# Reading a Small Binder Against a DUF4440 Domain

Our target is a DUF4440 domain-containing protein from the Parcubacteria group, and the sequence shown may be one domain of it. Against it sits a 64-residue minibinder.

Target sequence: MRDYKELIFELENKLQHPEVRKSVQELDGLISNDLIEFGSSGQVYTKKDVLVNLPSSTEIKFNMTDFDVIALGPDIVQSRFKTEKTNLQTGEITRSQRSSLWRNENGKWKMIFHQGTPTK

Starting binder: MLSPEEAEEMERILKEELHPIAMRLEGMLGGVAIMPQNAPEVQEAKRMERIVWRRLKRVRAQMQ

A model of the two together, with the target as the first chain:
Amino acid sequence: MRDYKELIFELENKLQHPEVRKSVQELDGLISNDLIEFGSSGQVYTKKDVLVNLPSSTEIKFNMTDFDVIALGPDIVQSRFKTEKTNLQTGEITRSQRSSLWRNENGKWKMIFHQGTPTK
Amino acid sequence: MLSPEEAEEMERILKEELHPIAMRLEGMLGGVAIMPQNAPEVQEAKRMERIVWRRLKRVRAQMQ
């Protein structure tokens, strides 16, 4: 069985690119129609929310660390990682711990679940 | 050059005022899906961020 760590790392990283976040075609390739996200402020989101709510133009330096992938089955994996984001205008740094479920849908790995918890 | 008192005040503004606003914004805008940019909560947090950031810049300017 392939090691999915590098593949899933690249998919998680793509979702941080503004050009990807603004492209319906790119997002359709990464986000399952079954997506559920539990937002850290108490929201429940779906794929529609990803497609409709565009990110701001604020410049952010993004870094993922402690990245790991756990195979849950032949077509489903879980990512676990930490993020560090630096707001390049203010210098503020925010951190989180995050996890996603990715499912292979007809040869394409798509996110079906995401949750993050802001940390210190 | 910053005095110890001036450095302490800037650090207080960063830690006690600016950072909590950044954490609120991370909670609303930091996921794969995010809240709309025009949501009242998002706009309020962004306004508060600008207010606190402007105060920090004024404190720095007064030290020069």

Let's walk through the site. The binder uses three elements: helix 1, the loop that follows it, and a little of helix 2. Along helix 1, the binder's L18, H19 and A22 meet the target's E92. M23 touches the target's T94 and P118, and E26 forms salt bridges with the target's K85 and R98. At the end of that helix, the backbone of G27 hydrogen-bonds to the target's S40 and S41.

Then comes the loop. The binder's V32 reaches a largely greasy patch made by the target's L15, V50, M111 and H114, while A33, I34, M35, P36 and Q37 run on past the target's Y45, Q43, N53 and S56. From helix 2, W53 rests against the target's T90.

Everything here, poses and outcomes alike, is computed by a structure prediction model, and no experiment has confirmed any of it. Each mutant is compared with the best design so far, so try to guess each result before I give it.

## The loop and its neighbor on helix 2

We begin with V32A. In the starting design, the binder's V32 lies against the target's L15, V50, M111 and H114, and its backbone hydrogen-bonds to R21 and E37. Predicted binding is much weaker, so the start remains the best design so far. A32 keeps only the backbone bond to E37 and the contact with M111. Nearby, the binder's M28 gains a backbone bond to the target's Y45, but G30 loses its backbone bond to R98, A33 its contact with D49, and Q37 its contact with S56. Alanine is smaller, so it probably fills the greasy patch less well.

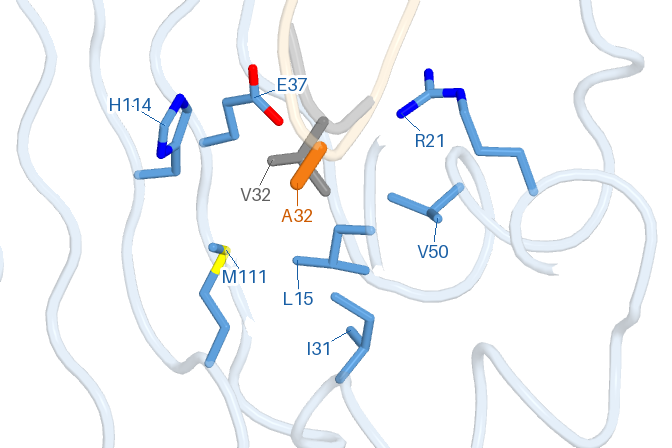
V32A, with the old side chain in gray, the new one in orange, and the target's L15, R21, I31, E37, V50, M111 and H114 in blue. Only one of the repeated predictions is pictured each time, with dashes for its possible hydrogen bonds; the text follows the consensus of the predictions, so the two can differ.

The next mutant is P36K. The binder's P36 sits in the loop, in contact with the target's N53. With lysine there, predicted binding is much weaker, and the edit is dropped. The model gives no reliable placement, so the new contacts can't be read. A likely reason is that lysine lacks proline's compact, rigid ring.

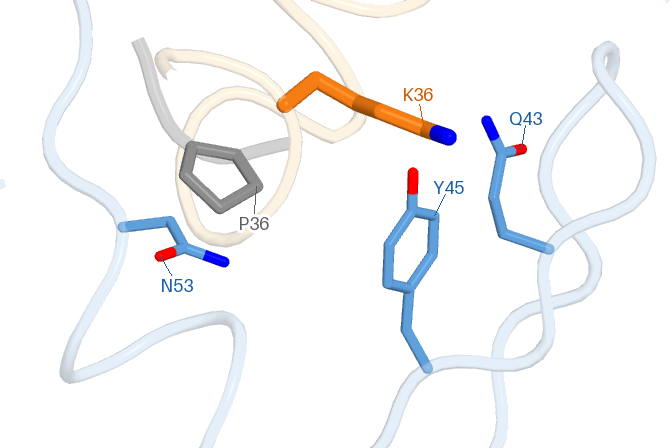
P36K laid onto the earlier design's pose, near the target's Q43, Y45 and N53.

Now K46F, on helix 2. The binder's K46 only grazes the target's S56. The edit trades a positive charge for a large aromatic ring. Much weaker predicted binding follows, and K46 stays. The interface around F46 isn't modelled with confidence, and such a light original contact doesn't explain so large a loss.

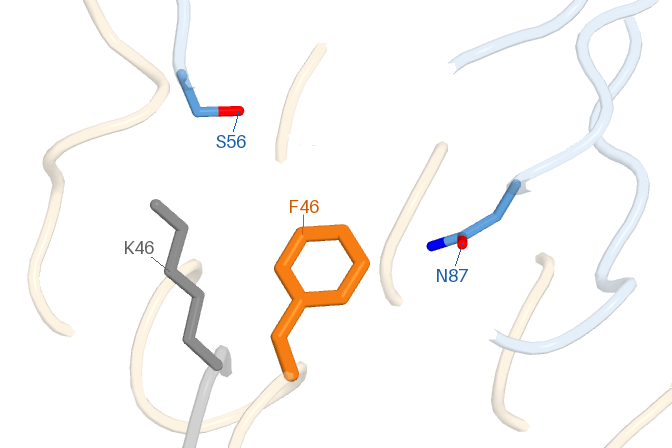
K46F laid onto the earlier design's pose, near the target's S56 and N87.

## Helix 1, from its outer turns inward

A22P takes us to helix 1, where the binder's A22 lies against the target's E92. Predicted binding drops a long way, and alanine is kept. No dependable set of contacts emerges for P22. Proline fits poorly in the middle of a helix, so the edit probably disturbs the very element that carries much of this interface.

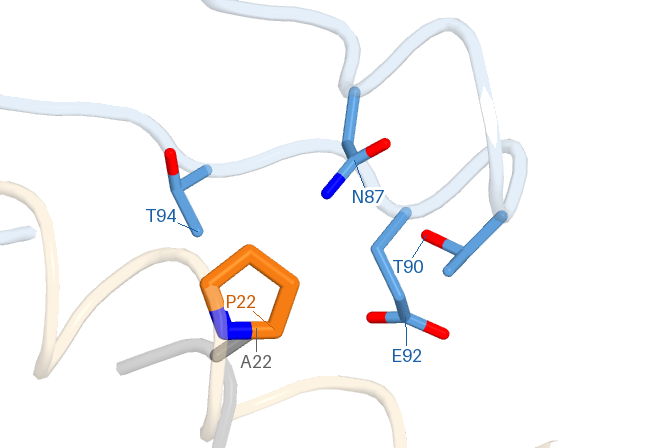
A22P laid onto the earlier design's pose, near the target's N87, T90, E92 and T94.

Next is L14T. The binder's L14 is also on helix 1, but it makes no steady contact with the target. Even so, predicted binding is much weaker with threonine, and the best design so far is unchanged. The model is unsure where this mutant sits. Contacts with the target can't explain the loss; perhaps leucine matters to the binder's own fold.

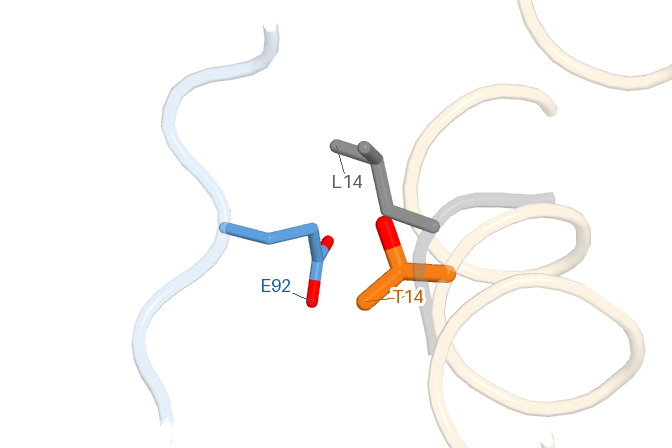
L14T laid onto the earlier design's pose, near the target's E92.

L14I tests the same position with a gentler swap: isoleucine is as greasy as leucine and has the same number of atoms, only branched differently. Again, the old residue has no steady target contact to lose. The result is much weaker predicted binding, and L14 remains. The pose is too uncertain to interpret. Losing greasiness can't be the whole story here, so the shape of the side chain may matter.

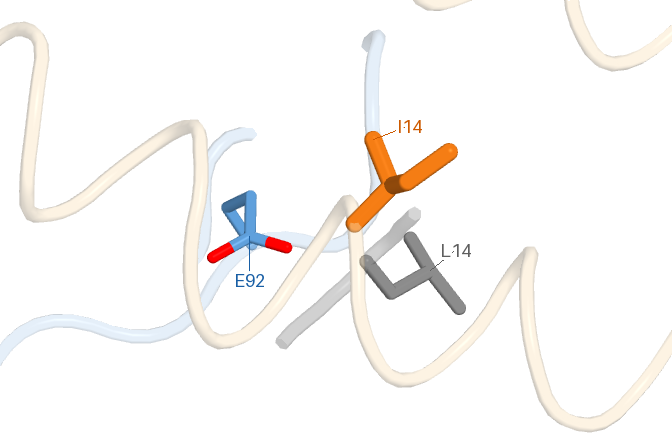
L14I laid onto the earlier design's pose, near the target's E92.

## The glycine turn, and back to position 14

Just past helix 1, the binder has two glycines in a row. G30L edits the first, whose backbone hydrogen-bonds to the target's K85 and R98. Predicted binding is much weaker, and the glycine stays. The contacts of L30 aren't resolved with any confidence. Glycine has no side chain, so leucine's added bulk probably crowds a tight spot.

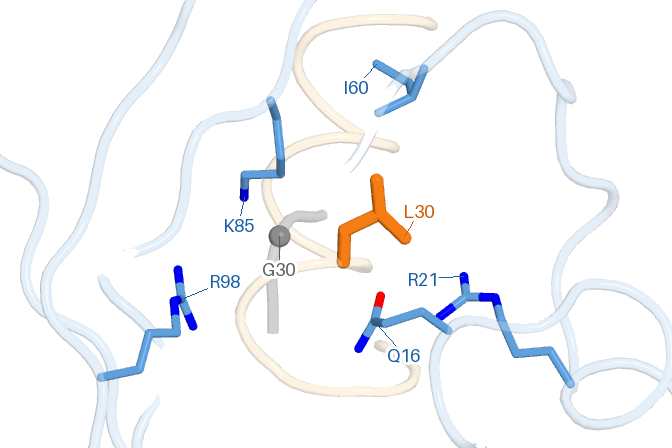
G30L, with the target's Q16, R21, I60, K85 and R98.

G31Y edits the second glycine. The binder's G31 comes only lightly near the target's R21, E37 and R98. Tyrosine brings a big aromatic ring to that spot, and predicted binding becomes much weaker, so the edit isn't carried forward. The model doesn't commit to a position for the mutant. Extra bulk is again the simplest suspect.

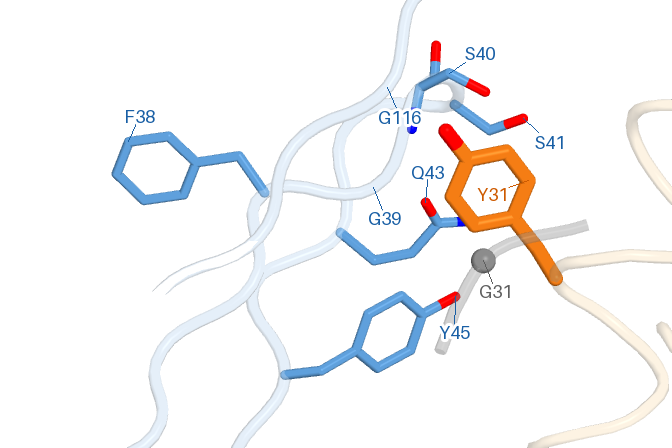
G31Y laid onto the earlier design's pose, near the target's F38, G39, S40, S41, Q43, Y45 and G116.

L14W returns to helix 1 and the binder's leucine without steady target contact. This time the replacement is larger and aromatic. Predicted binding is much weaker once more, and the best design so far keeps L14. We get no trustworthy view of W14 at the interface. Threonine, isoleucine and tryptophan differ widely in size and polarity, yet all do badly, which suggests that leucine itself suits this position.

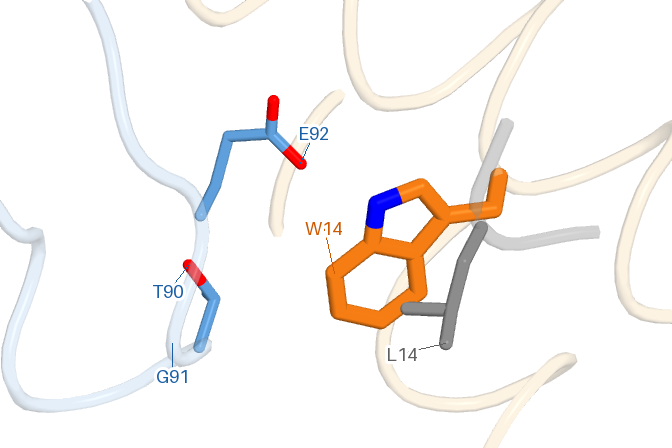
L14W, with the target's T90, G91 and E92.

G31E puts a negative charge at the second glycine. Recall that the binder's G31 lies lightly near two positive target residues, R21 and R98, and one negative one, E37. Does the charge help? The model says no: predicted binding is much weaker, and G31 stays. The new contacts are too uncertain to list. Attraction to the arginines, if there is any, doesn't rescue the edit, and added size remains a reasonable explanation.

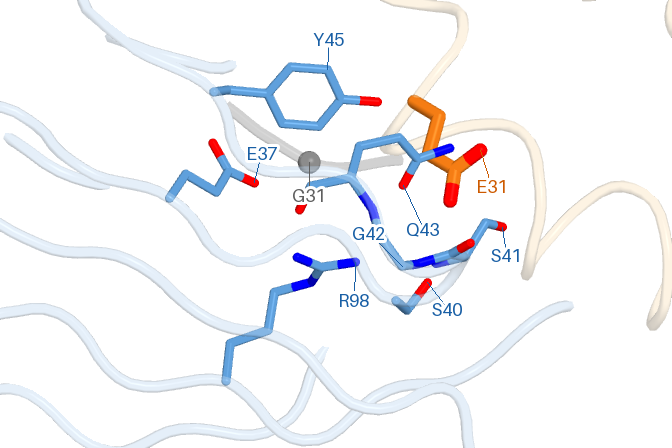
G31E laid onto the earlier design's pose, near the target's E37, S40, S41, G42, Q43, Y45 and R98.

## The greasy patch and the middle of the loop

V32I goes back to the binder's V32, which meets the target's L15, V50, M111 and H114 and whose backbone bonds to R21 and E37. Where alanine made the side chain smaller, isoleucine makes it slightly larger. Predicted binding is much weaker, and valine is retained. The model doesn't place I32 reliably. Since both the smaller and the larger residue do badly, the patch seems closely matched to valine's size.

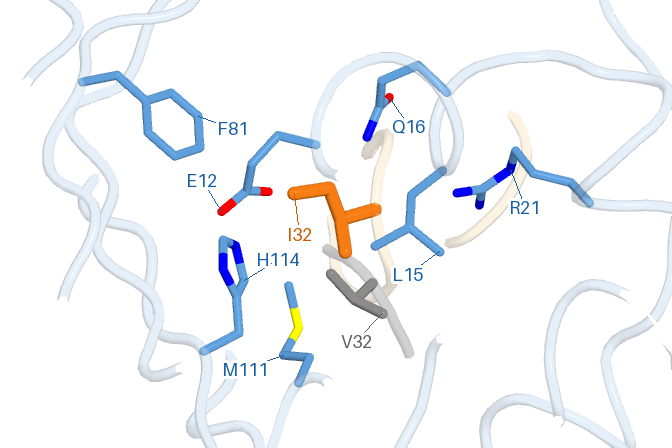
V32I, with the target's E12, L15, Q16, R21, F81, M111 and H114.

G31R reverses the charge tried at the second glycine. The binder's G31 still has only its light approach to R21, E37 and R98 on the target. With arginine, predicted binding is much weaker, and the edit is set aside. No clear pose comes out. Neutral, negative and positive side chains have now all failed in the model at position 31; what they share is size, so a lack of room is the likeliest reason.

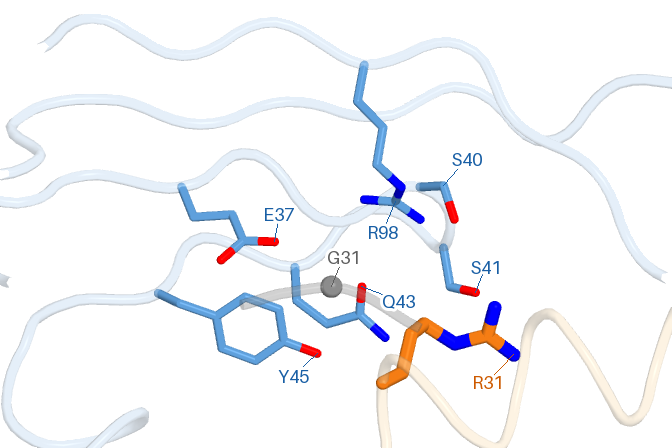
G31R laid onto the earlier design's pose, near the target's E37, S40, S41, Q43, Y45 and R98.

M35D moves along the loop. The binder's M35 lies against the target's Q43. Aspartate is shorter and negatively charged. Predicted binding is much weaker, and methionine stays in the best design so far. How D35 meets the target is left unclear. It probably can't replace the broad, greasy surface that methionine offers.

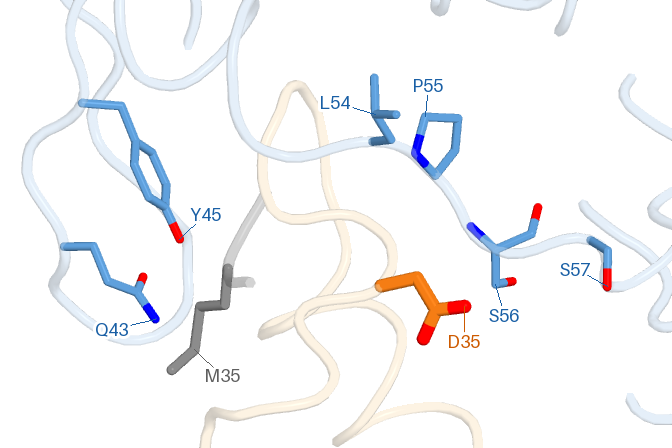
M35D laid onto the earlier design's pose, near the target's Q43, Y45, L54, P55, S56 and S57.

## The target-facing side of helix 1

M23N concerns another binder methionine, this one touching the target's T94 and P118. The edit gives much weaker predicted binding, so M23 is kept. The model offers no firm contacts for N23. Asparagine is shorter and more polar, and so likely a poorer partner for the greasy ring of P118.

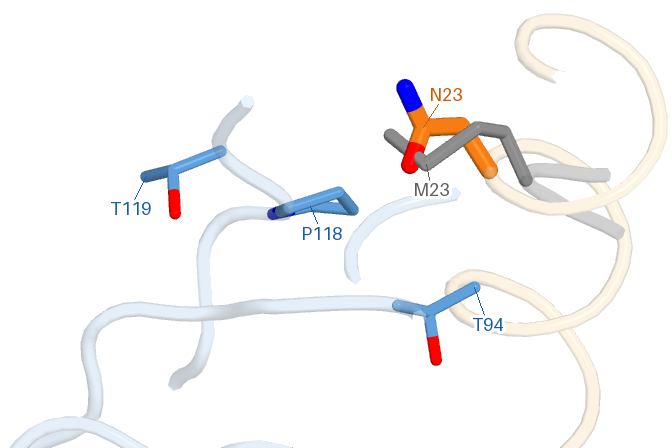
M23N, with the target's T94, P118 and T119.

E26V is next. The binder's E26 touches the target's K85 and T94 and forms salt bridges with K85 and R98. Predicted binding falls sharply with valine, and the glutamate stays. The mutant's interface is not predicted with confidence. The chemistry is plain, though: valine has no charge, so it can't form either salt bridge, and two positive target residues probably lose their partner.

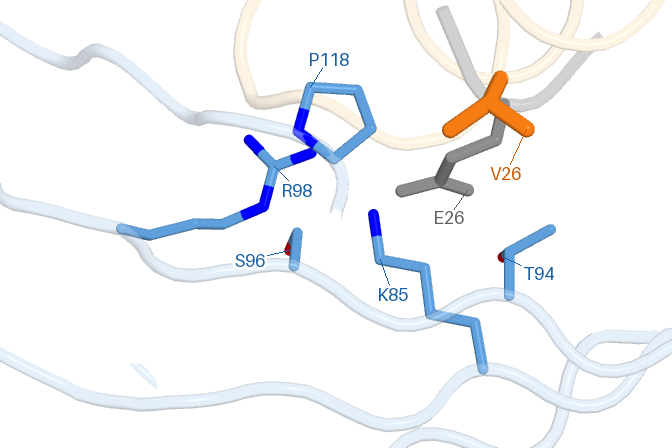
E26V, with the target's K85, T94, S96, R98 and P118.

## The loop beside N53

With I34T we are back in the loop. The binder's I34 touches the target's N53 with its side chain and hydrogen-bonds to the same residue through its backbone. Threonine is smaller and more polar. Here predicted binding is stronger, and I34T is carried forward into the best design so far. T34 keeps the backbone bond to N53 but loses the side-chain contact. No new contact accounts for the gain; perhaps a polar side chain simply sits more comfortably than a greasy one beside a polar asparagine.

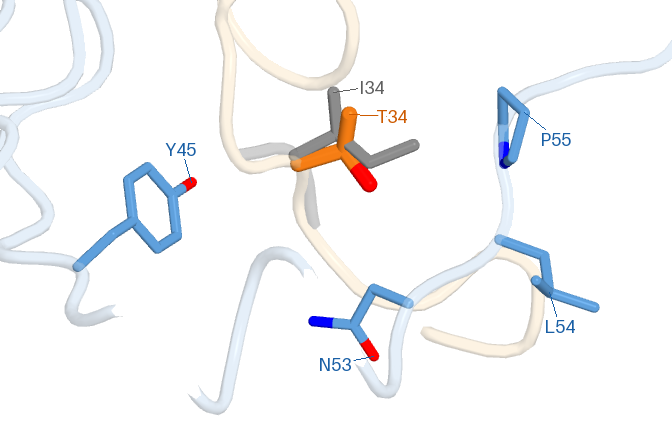
I34T, with the target's Y45, N53, L54 and P55.

## Around E92, N53 and the end of helix 1

H19Y is built on the design that now carries T34. The binder's H19, on helix 1, hydrogen-bonds to the target's E92. Predicted binding is much weaker with tyrosine, and histidine remains. We can't tell with confidence what Y19 touches. Tyrosine can also hydrogen-bond, so losing that ability isn't the answer; its larger side chain may fit less well.

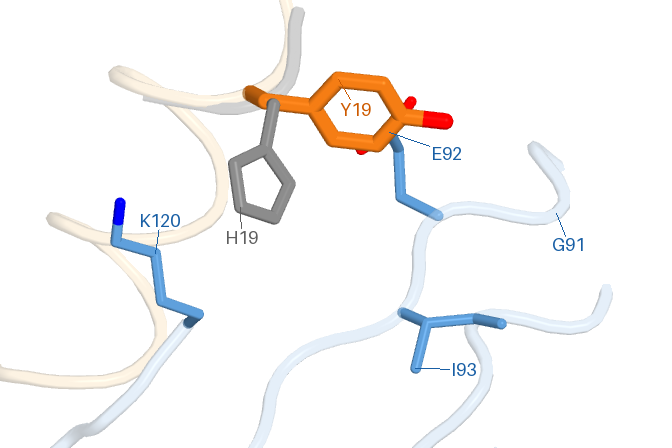
H19Y laid onto the earlier design's pose, near the target's G91, E92, I93 and K120.

P36A revisits the binder proline that touches the target's N53. Unlike lysine, alanine is small and uncharged. Predicted binding is much weaker all the same, and P36 stays beside T34. The new contacts remain unresolved. Lysine and alanine have little in common except that neither has proline's rigid ring, which may be what this part of the loop needs.

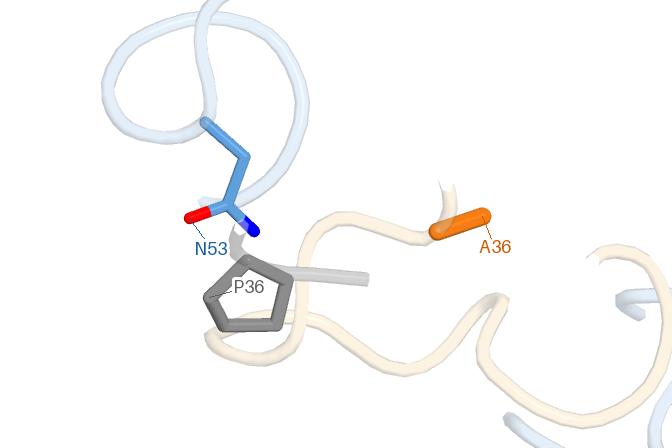
P36A laid onto the earlier design's pose, near the target's N53.

G27R edits a third binder glycine, this one at the end of helix 1. Its backbone hydrogen-bonds to the target's S40 and S41. Arginine adds a long, positively charged side chain. Predicted binding is stronger, and G27R joins I34T in the best design so far. R27 keeps the backbone bond to S41, gives up the one to S40, and gains contacts with S40 and P118. Its neighbor E26 now touches P118 too. The longer side chain probably covers target surface that glycine leaves bare.

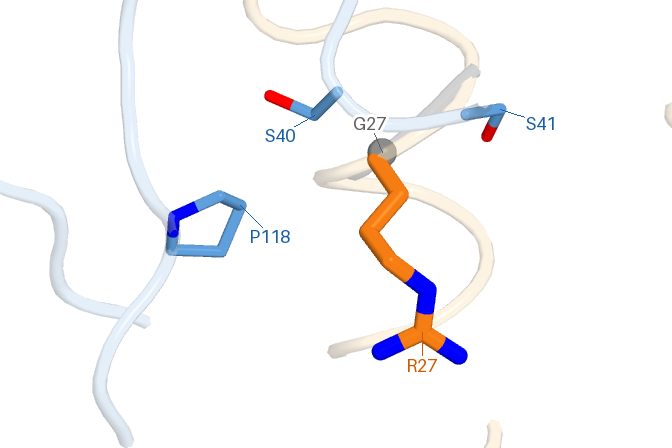
G27R, with the target's S40, S41 and P118.

## The whole interface

That completes the series. The overall best design carries two edits, I34T and G27R, and its predicted binding is far stronger than the start's.

Final binder: MLSPEEAEEMERILKEELHPIAMRLERMLGGVATMPQNAPEVQEAKRMERIVWRRLKRVRAQMQ

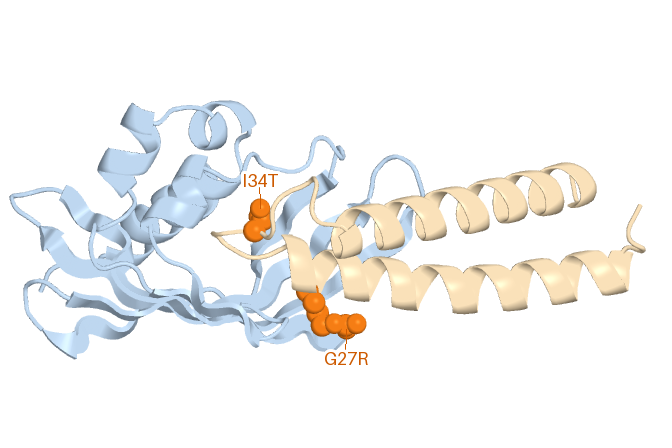
The whole final complex, with the target in pale blue, the binder in pale orange, and the side chains that differ from the start as orange spheres.

## What this target wants from a binder

The predictions favor a binder that reads this site in three stretches.

On helix 1, they favor keeping H19 near the target's E92, a greasy methionine at 23 against T94 and P118, and a negative charge at 26 to pair with K85 and R98. Position 22 should avoid proline. Position 27 has room for a long side chain: arginine there reaches S40 and P118. Leucine at 14 is also worth keeping, although its contacts don't tell us why.

At the turn, glycine is favored at both 30 and 31. Every larger residue tried there weakens predicted binding, whatever its charge.

In the loop, the predictions favor valine at 32, neither smaller nor larger, against L15, V50, M111 and H114. They favor methionine over aspartate at 35, beside Q43, and proline at 36, beside N53. At 34, a small polar threonine is expected to do better than isoleucine. On helix 2, K46 is best not swapped for phenylalanine, for reasons that stay unclear.

The binder's L18, A33, Q37 and W53 also touch the target in the final model, but no edit tests them, so their importance remains open. The broader lesson is to look for spare room before adding bulk: in these predictions, one glycine welcomes a large side chain while two others, only a few residues away, do not.